# Fitting a nanobody to the antirepressor AbbA

Charged side chains favor water, while hydrocarbon favors burial, and this site on the Bacillaceae antirepressor AbbA set the two side by side. Its helices mixed glutamates with nonpolar residues, and its loops carried lysines. A nanobody (VHH) had to cover that surface without stranding a charge. All structures and binding effects described here were predicted, and none were measured.

Target sequence: MAKGFIFNDKEAKEIEMLVEQELAIVCNILIGDNLTFVQKKSLLEKRELLVNLYKIISGKLDQHFNKNIR

Starting nanobody: EVQLVESGGGVVQPGGSLRLSCAASGFTFSSESMEWVRQAPGKGPEWVSSIFAHSGATLYADSVKGRFTISRDNSKNTLYLQMNSLRPEDTALYYCARGLPPLGGGGGGYFDYSSQGTLVTVSS

Structure prediction before any mutation:
Amino acid sequence: MAKGFIFNDKEAKEIEMLVEQELAIVCNILIGDNLTFVQKKSLLEKRELLVNLYKIISGKLDQHFNKNIR
Amino acid sequence: EVQLVESGGGVVQPGGSLRLSCAASGFTFSSESMEWVRQAPGKGPEWVSSIFAHSGATLYADSVKGRFTISRDNSKNTLYLQMNSLRPEDTALYYCARGLPPLGGGGGGYFDYSSQGTLVTVSS
Repeated sequence: MAKGFIFNDKEAKEIEMLVEQELAIVCNILIGDNLTFVQKKSLLEKRELLVNLYKIISGKLDQHFNKNIR
Repeated sequence: EVQLVESGGGVVQPGGSLRLSCAASGFTFSSESMEWVRQAPGKGPEWVSSIFAHSGATLYADSVKGRFTISRDNSKNTLYLQMNSLRPEDTALYYCARGLPPLGGGGGGYFDYSSQGTLVTVSS
């Protein structure tokens, strides 16, 4: 069952900061080469979830992104 | 209208330094995560560095970690890349982009707007 929440601007900004901090941590670990297959898979799944959460809370879910860079 | 205009490229000897600037307009700069991307001659785009909008956390590709520093000045709507200890393999077109947090570990970033690019040539 999907759930909806309503946040004021201050609450939304705080959530954005928390998600950004966790994304930075996860991305920094993934940049490192010292992960088992299981650890890497788990972190990639977490990163995908965090990116989705960030899009939702920042209001960018409906934005069309033009390029994926390697 | 969203605009990103970069400057500061040029020719530099190996071991030298350059500072790139990216001036932003047409959007709330302080609310957007920003990134630097480079494209070497004959190659595809390579993510270089990112800085998050609210936390200010930074990320770097392994190839530039310890040599490059991303920063931003929200009062001037400007993104920066300080490039130190430059190597010939850093030669590329550098451009800034507005986008979502990047995917590290050799993954790419992605973005909705980018600048045209400024050329950095590192040659002896």

Residues were numbered sequentially along each chain, not by an antibody scheme. Each variant was built from and compared with the parent sequence, the best design up to that point, and its mutations were discarded unless stated otherwise. Mutated residues belonged to the nanobody, and the residues they contacted belonged to AbbA.

## Glutamate 32 to tyrosine, serine 55 to arginine

Glu32 had formed a salt bridge with AbbA's Lys60, and Ser55 had hydrogen-bonded to Glu20 through backbone and side chain. The substitutions reduced predicted affinity for the target. The variant could not be placed reliably, perhaps because it gave up both a charge pair and a short hydrogen-bonding side chain.

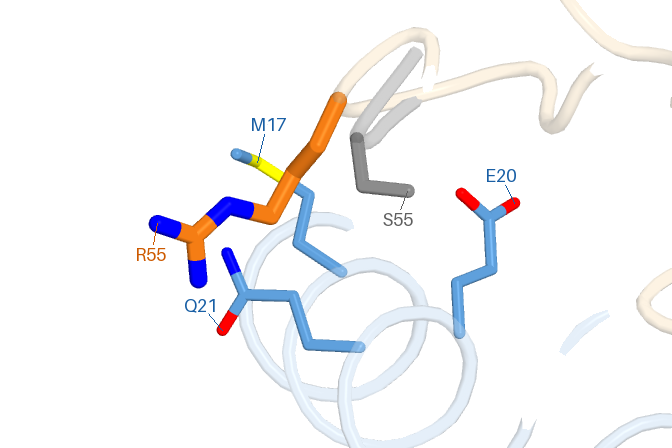
Serine 55 to arginine on the parent's pose, with the old side chain gray, the new one orange and target Met17, Glu20 and Gln21 blue. These views use one predicted model apiece and draw its polar contacts as dashes; some don't hold up in repeat predictions, and the text doesn't count them.

## Phenylalanine 52, alanine 53 and glycine 108 to tyrosine

Phe52 had rested against Glu20, Leu23 and Ala24, while Ala53 grazed Glu20 and Tyr54, and Gly108 grazed Ile69. The variant's modelled engagement with the target likely faded. No dependable binding geometry emerged, and the added bulk may have crowded the helical face.

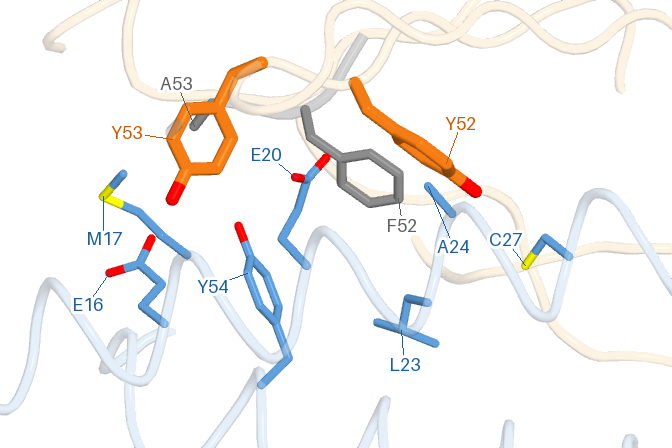
Phenylalanine 52 and alanine 53 to tyrosine, near target Glu20, Leu23, Ala24 and Tyr54.

## Histidine 54 to valine, glycine 107 to proline

His54 had lain against Glu16, Met17 and Glu20, hydrogen-bonding to both glutamates, while Gly107 brushed Ile69 and Arg70. Predicted binding improved, and this variant became the parent sequence.

Val54 lost the bond to Glu16 but kept the packing and the backbone bond to Glu20, and also reached Lys13. Pro107 met Leu44 and made a backbone hydrogen bond to Arg47. Elsewhere, the nanobody's Ser31 backbone bonded to Lys60, and Ser55 settled against Glu20. Valine may have suited the hydrocarbon stems of the charged side chains, and proline may have stiffened its loop, but neither was tested alone.

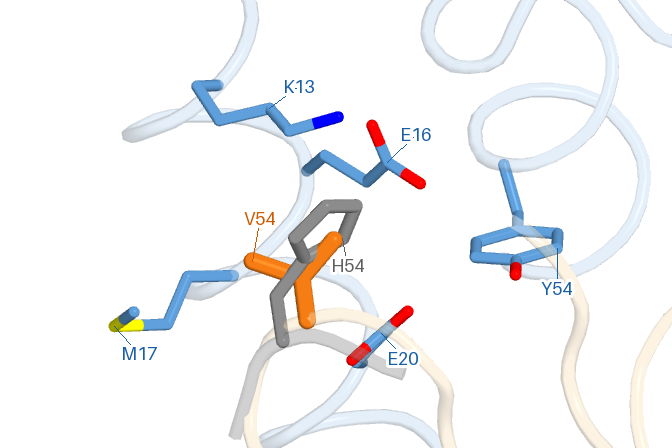
Histidine 54 to valine, near target Lys13, Glu16, Met17 and Glu20.

## Serine 33 to asparagine, glycine 104 to serine

Ser33 had hydrogen-bonded to AbbA's Tyr54, and Gly104 had lacked a regular partner. Against the parent sequence, computed binding was weaker. Asn33 kept the bond, and Ser104 found no lasting contact. The nanobody's Pro107 left Leu44 and Arg47, while its Pro102 backbone picked up Arg47. These exchanges did not clearly explain the decline.

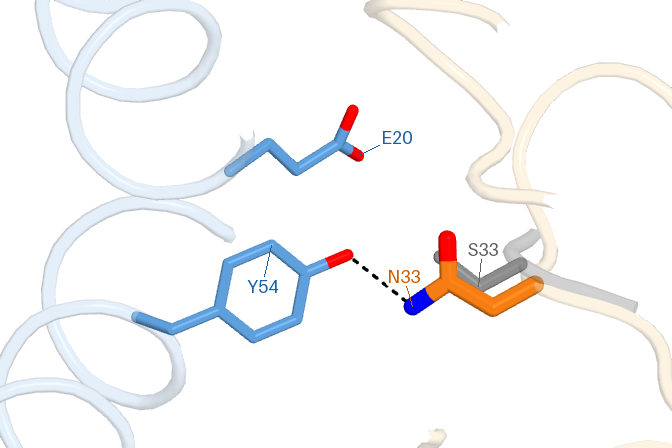
Serine 33 to asparagine, near target Glu20 and Tyr54.

## Serine 33 to arginine, threonine 58 to arginine, proline 101 to serine

Ser33 had bonded to Tyr54, Thr58 had skimmed Asn28, and Pro101 had leaned on Val51 and Tyr54. The substitutions sharply reduced predicted affinity. No trustworthy pose resulted. A long, charged arginine may not have fitted where serine had, although any of the mutations could have been responsible.

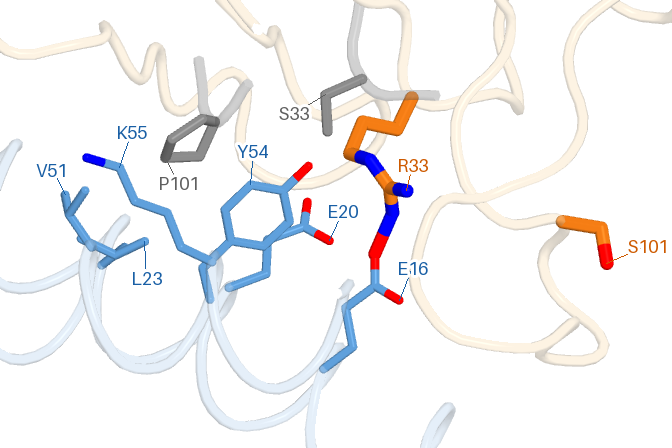
Serine 33 to arginine and proline 101 to serine, near target Glu20, Val51 and Tyr54.

## Serine 33 to aspartate, leucine 59 to phenylalanine, tyrosine 113 to glycine

Alongside the bond from Ser33 to Tyr54, Leu59 had covered Ala24, Cys27 and Asn28, and Tyr113 had lightly touched Asn66, Lys67 and Asn68. Modelled engagement likely fell steeply, and the variant's placement was uncertain. Aspartate may have been repelled by AbbA's nearby Glu20, or the rigid phenyl ring may have fitted the helix less well than leucine.

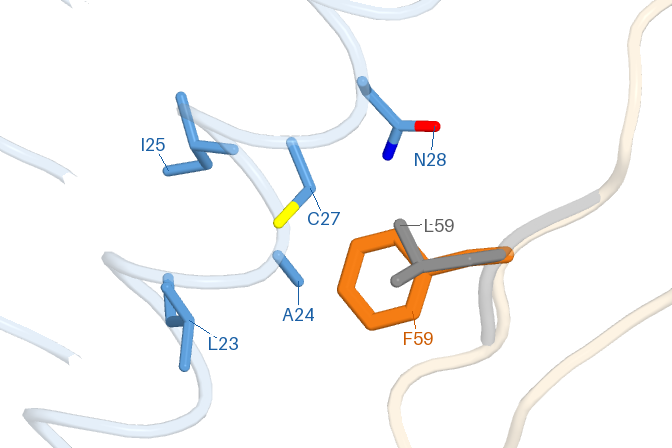
Leucine 59 to phenylalanine on the parent's pose, near target Ala24, Cys27 and Asn28.

## Serine 31 to glutamine, glycine 104 to leucine

Ser31 had made a backbone hydrogen bond to Lys60, whereas Gly104 had no persistent contact. Predicted binding held about level, and the parent sequence was retained. In a shifted pose, Leu104 nestled against Leu23, Cys27 and Val51, but Gln31 only brushed Lys60, and the nanobody's Pro107 left Leu44 and Arg47. The gains and losses may have cancelled.

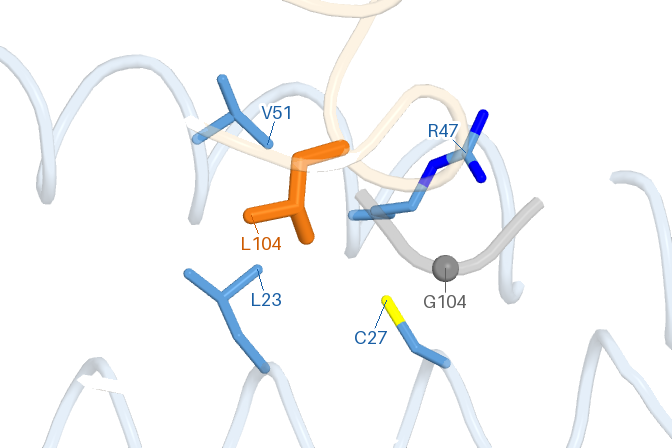
Glycine 104 to leucine, with the parent laid onto the variant's pose, near target Leu23, Cys27 and Val51.

## Alanine 53 to proline, glycine 104 to leucine

Ala53 had only grazed Glu20, and Gly104 still lacked a partner. Against the parent sequence, computed binding was stronger, and both mutations were carried forward.

Pro53 pressed against Glu20, and neighboring Phe52 gained contact with AbbA's Tyr54. Leu104 made no steady contact, and Pro107 again left Leu44 and Arg47. Proline restricts backbone rotation and may have held its loop in a shape that matched the helix, though its effect was not isolated.

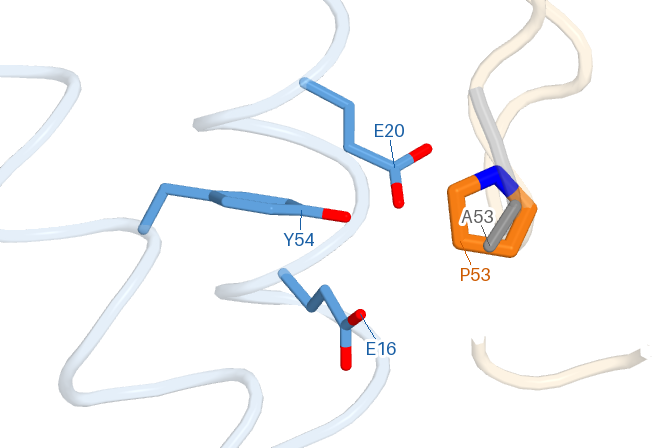
Alanine 53 to proline, near target Glu16, Glu20 and Tyr54.

## Proline 53 to tyrosine, proline 107 to isoleucine

Pro53 had sat against Glu20, and Pro107 had barely reached Arg70. The substitutions reduced predicted affinity. Tyr53 hydrogen-bonded to Glu16 and met Lys60, while Ile107 had no regular partner. The pose moved, costing the nanobody's Ser55 its packing with Glu20 and Tyr110 its contact with Phe65. The new hydrogen bond apparently did not repay the disturbed fit.

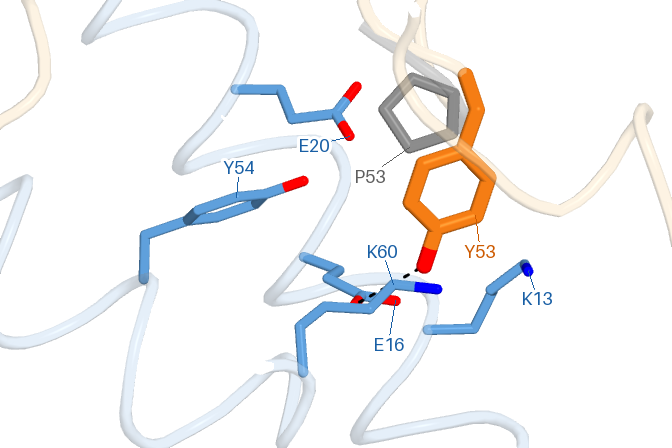
Proline 53 to tyrosine, near target Glu16, Glu20 and Lys60.

## Proline 53 to asparagine, tyrosine 110 to glutamate

Pro53 had contacted Glu20, and Tyr110 had lain against Phe65. Modelled engagement likely faded greatly. Asn53 bonded to Lys60 and Glu110 touched His64 in a displaced pose, while the nanobody's Glu32 lost its salt bridge to Lys60 and Asp112 left Phe65. The new polar side chains were probably a poor exchange for ring packing and a charge pair.

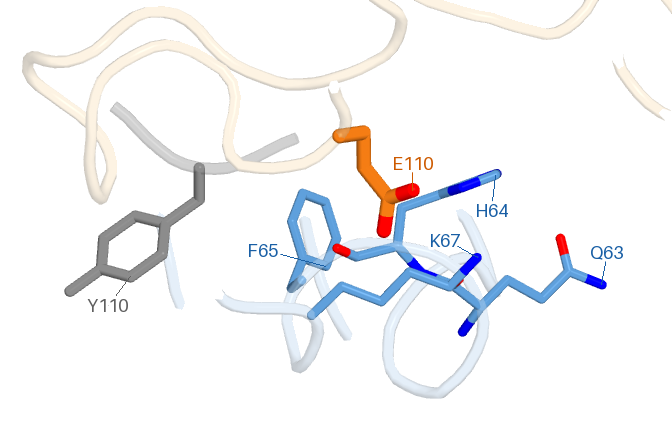
Tyrosine 110 to glutamate, with the parent laid onto the variant's pose, near target His64 and Phe65.

## Serine 31 to glutamine, proline 101 to arginine, proline 102 to phenylalanine

In the parent sequence, Ser31 had only skimmed Lys60, and neither proline had held a steady contact. Predicted binding improved greatly, and all three mutations entered the parent sequence.

The pose shifted, with Arg101 lying along Phe65, Asn66 and Lys67, and Phe102 against Lys67. Gln31 still only grazed Lys60. The nanobody's Glu32 added a hydrogen bond to His64 and Leu59 reached Asn28 and Ile31, although Tyr110 and Asp112 left Phe65. Larger side chains on a freer backbone plausibly let an idle segment grip AbbA's loop, but the gain could be assigned only to the set.

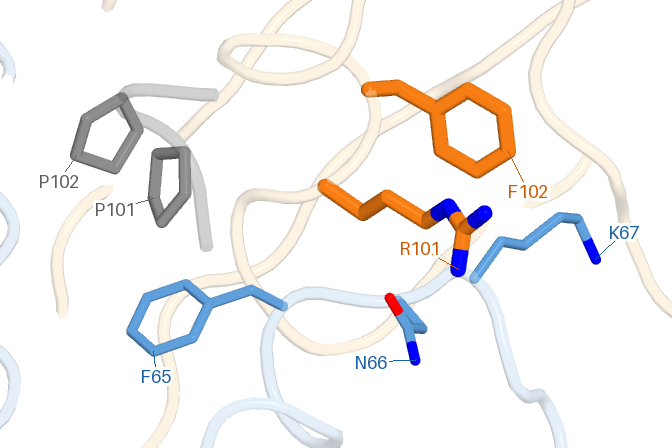
Proline 101 to arginine and proline 102 to phenylalanine, with the parent laid onto the variant's pose, near target Phe65, Asn66 and Lys67.

## Glutamate 32 to tryptophan, phenylalanine 52 to leucine, leucine 104 to tyrosine

Glu32 had paired with Lys60 and bonded to His64. Phe52 had covered Glu20, Leu23, Ala24 and Tyr54, and Leu104 had come to rest on Arg47 and Val51. Against the parent sequence, computed binding was far weaker. No reliable pose was found, possibly because the salt bridge disappeared just as two packing residues changed shape.

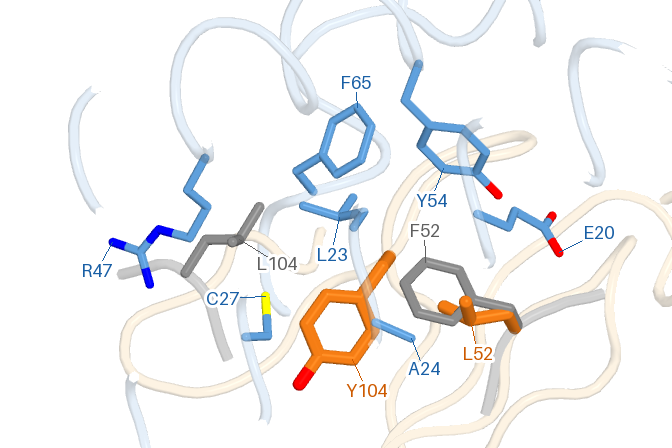
Leucine 104 to tyrosine and phenylalanine 52 to leucine on the parent's pose, near target Leu23, Ala24, Arg47 and Tyr54.

## Glutamate 32 to threonine, phenylalanine 111 to glutamine

Glu32 had held Lys60 and His64, and Phe111 had leaned on Lys67. The substitutions reduced predicted affinity. Neither new residue kept a steady contact. The nanobody's Arg101 and Phe102 also slipped off Lys67, and Leu59 off Ile31. Threonine, short and neutral, could not form the salt bridge, and losing the ring may have loosened the packing around Lys67.

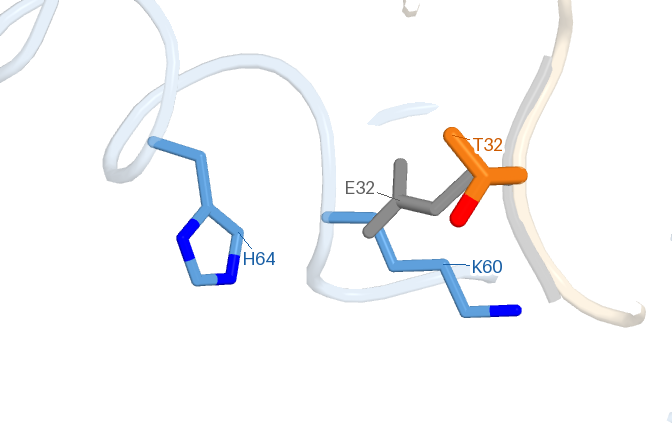
Glutamate 32 to threonine, near target Lys60 and His64.

## Phenylalanine 52 to methionine, valine 54 to histidine

Phe52 had spanned Glu20, Leu23, Ala24 and AbbA's Tyr54, while Val54 had covered Lys13, Glu16, Met17 and Glu20. Modelled engagement likely dropped sharply.

Met52 kept only Glu20 and Leu23, and His54 regained its bond to Glu16 but missed Lys13 and Met17. As the pose moved, the nanobody's Glu32 lost His64, Leu59 lost Ile31 and Leu100 lost Tyr54. Close nonpolar fit seemed to matter more here than an extra hydrogen bond.

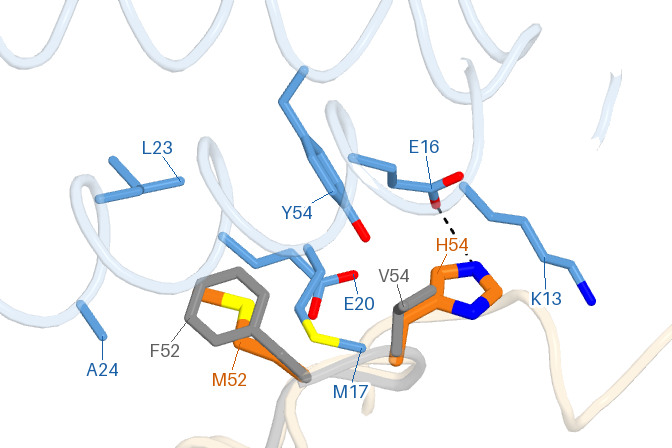
Valine 54 to histidine and phenylalanine 52 to methionine, near target Glu16, Met17, Glu20 and Leu23.

## Phenylalanine 102 to methionine, leucine 104 to valine

Phe102 had rested on Lys67, and Leu104 on Arg47 and Val51. Predicted binding worsened. Val104 kept both partners, but Met102 found none, and the nanobody's Leu100 left Phe65 while Arg101 left Phe65 and Asn66. This suggested that the flat ring had helped brace its neighbors, though the shorter valine may also have mattered.

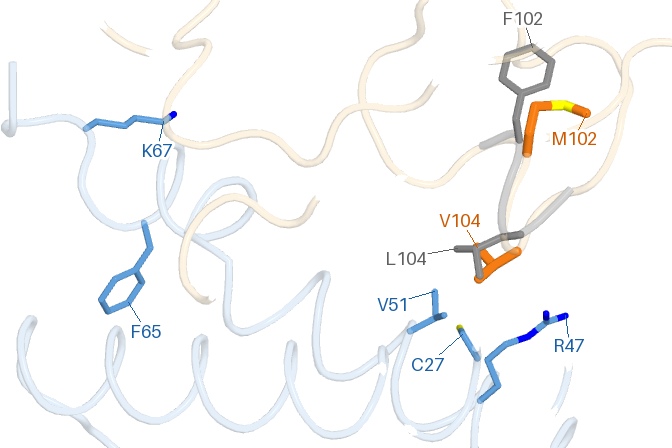
Leucine 104 to valine and phenylalanine 102 to methionine, near target Arg47, Val51, Phe65 and Lys67.

## Leucine 59 to histidine, arginine 101 to asparagine

Leu59 had covered Ala24, Cys27, Asn28 and Ile31, and Arg101 had followed Phe65, Asn66 and Lys67. Against the parent sequence, computed binding was much weaker, with no well-defined pose. Polar histidine probably suited the largely nonpolar patch poorly, and asparagine may have been too short to span the loop.

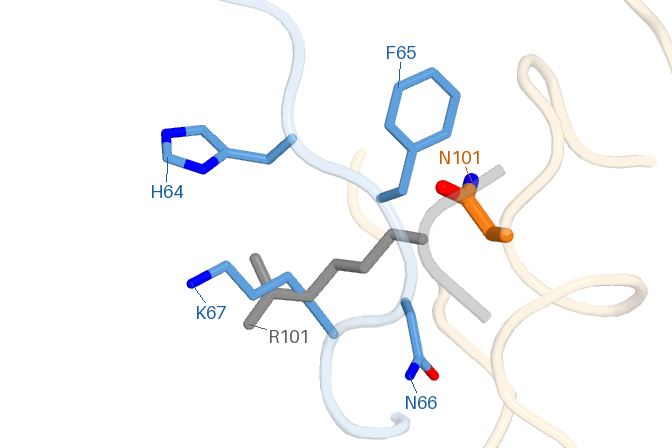
Arginine 101 to asparagine, near target Phe65, Asn66 and Lys67.

## Proline 53 to alanine, arginine 101 to isoleucine

Pro53 had pressed on Glu20, and Arg101 had stretched from Phe65 to Lys67. The substitutions reduced predicted affinity. Ala53 scarcely reached Glu20, and Ile101 kept only Phe65. The nanobody's Phe52 lost Tyr54, Leu59 lost Cys27 and Phe102 lost Lys67. The replaced residues may therefore have positioned their neighbors as well as making contacts themselves.

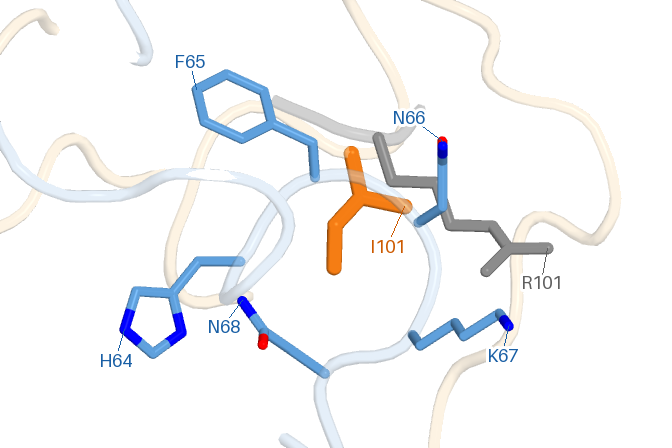
Arginine 101 to isoleucine, near target Phe65, Asn66 and Lys67.

## Phenylalanine 102 to aspartate, phenylalanine 111 to serine

Both rings had lain against Lys67. Modelled engagement likely faded. Neither replacement made a lasting contact, and in the shifted pose the nanobody's Glu32 lost His64 and Arg101 lost Asn66. Although aspartate offered an opposite charge, this lysine seemed better served by rings, which can cover its hydrocarbon stem.

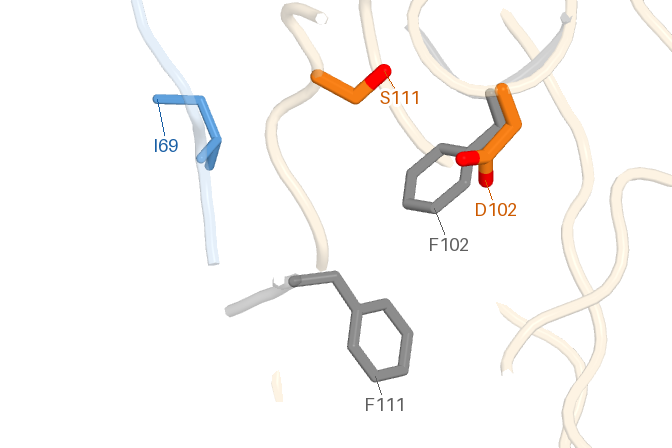
Phenylalanine 111 to serine and phenylalanine 102 to aspartate, with the parent laid onto the variant's pose, near target Ile69.

## The final design

The best design was the variant that introduced Gln31, Arg101 and Phe102, having inherited Pro53, Val54, Leu104 and Pro107. Its predicted binding was far better than that of the starting nanobody, and its interface was modelled with confidence.

Final sequence: EVQLVESGGGVVQPGGSLRLSCAASGFTFSQESMEWVRQAPGKGPEWVSSIFPVSGATLYADSVKGRFTISRDNSKNTLYLQMNSLRPEDTALYYCARGLRFLLGGPGGYFDYSSQGTLVTVSS

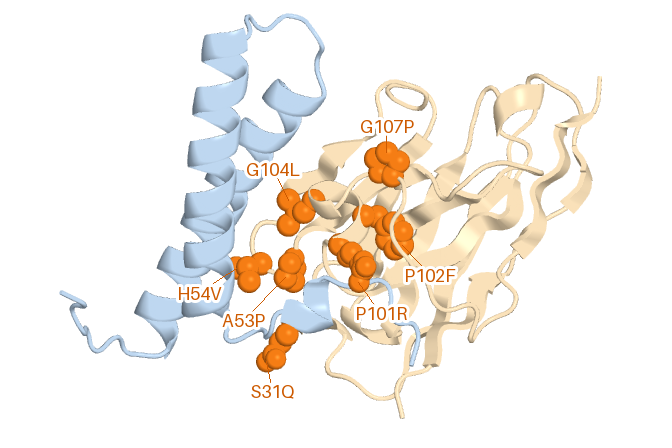
The whole final complex, with AbbA pale blue, the nanobody pale orange and the side chains that differed from the start as orange spheres.

## What AbbA wanted from a binder

Along AbbA's helix from Lys13 to Ile31, the predictions favored close, mostly nonpolar packing: a phenyl ring at nanobody position 52, proline at 53, a compact valine at 54 and leucine at 59. Ser55 and the backbone of Val54 supplied hydrogen bonds to the target's Glu20, and Leu104 covered Arg47 and Val51.

At AbbA's loop, they favored glutamate at nanobody position 32 for Lys60 and His64, a long arginine at 101 running from Phe65 to Lys67, and aromatic rings at 102 and 111 against Lys67. The nanobody's Leu100 bridged Tyr54 and Phe65.

The predictions disfavored variants that replaced the small Ser33, removed the acid at 32, put tyrosine or asparagine at 53, or traded packing residues for short polar ones, even when a new hydrogen bond appeared. Because every variant combined mutations, these preferences for single positions remained inferences.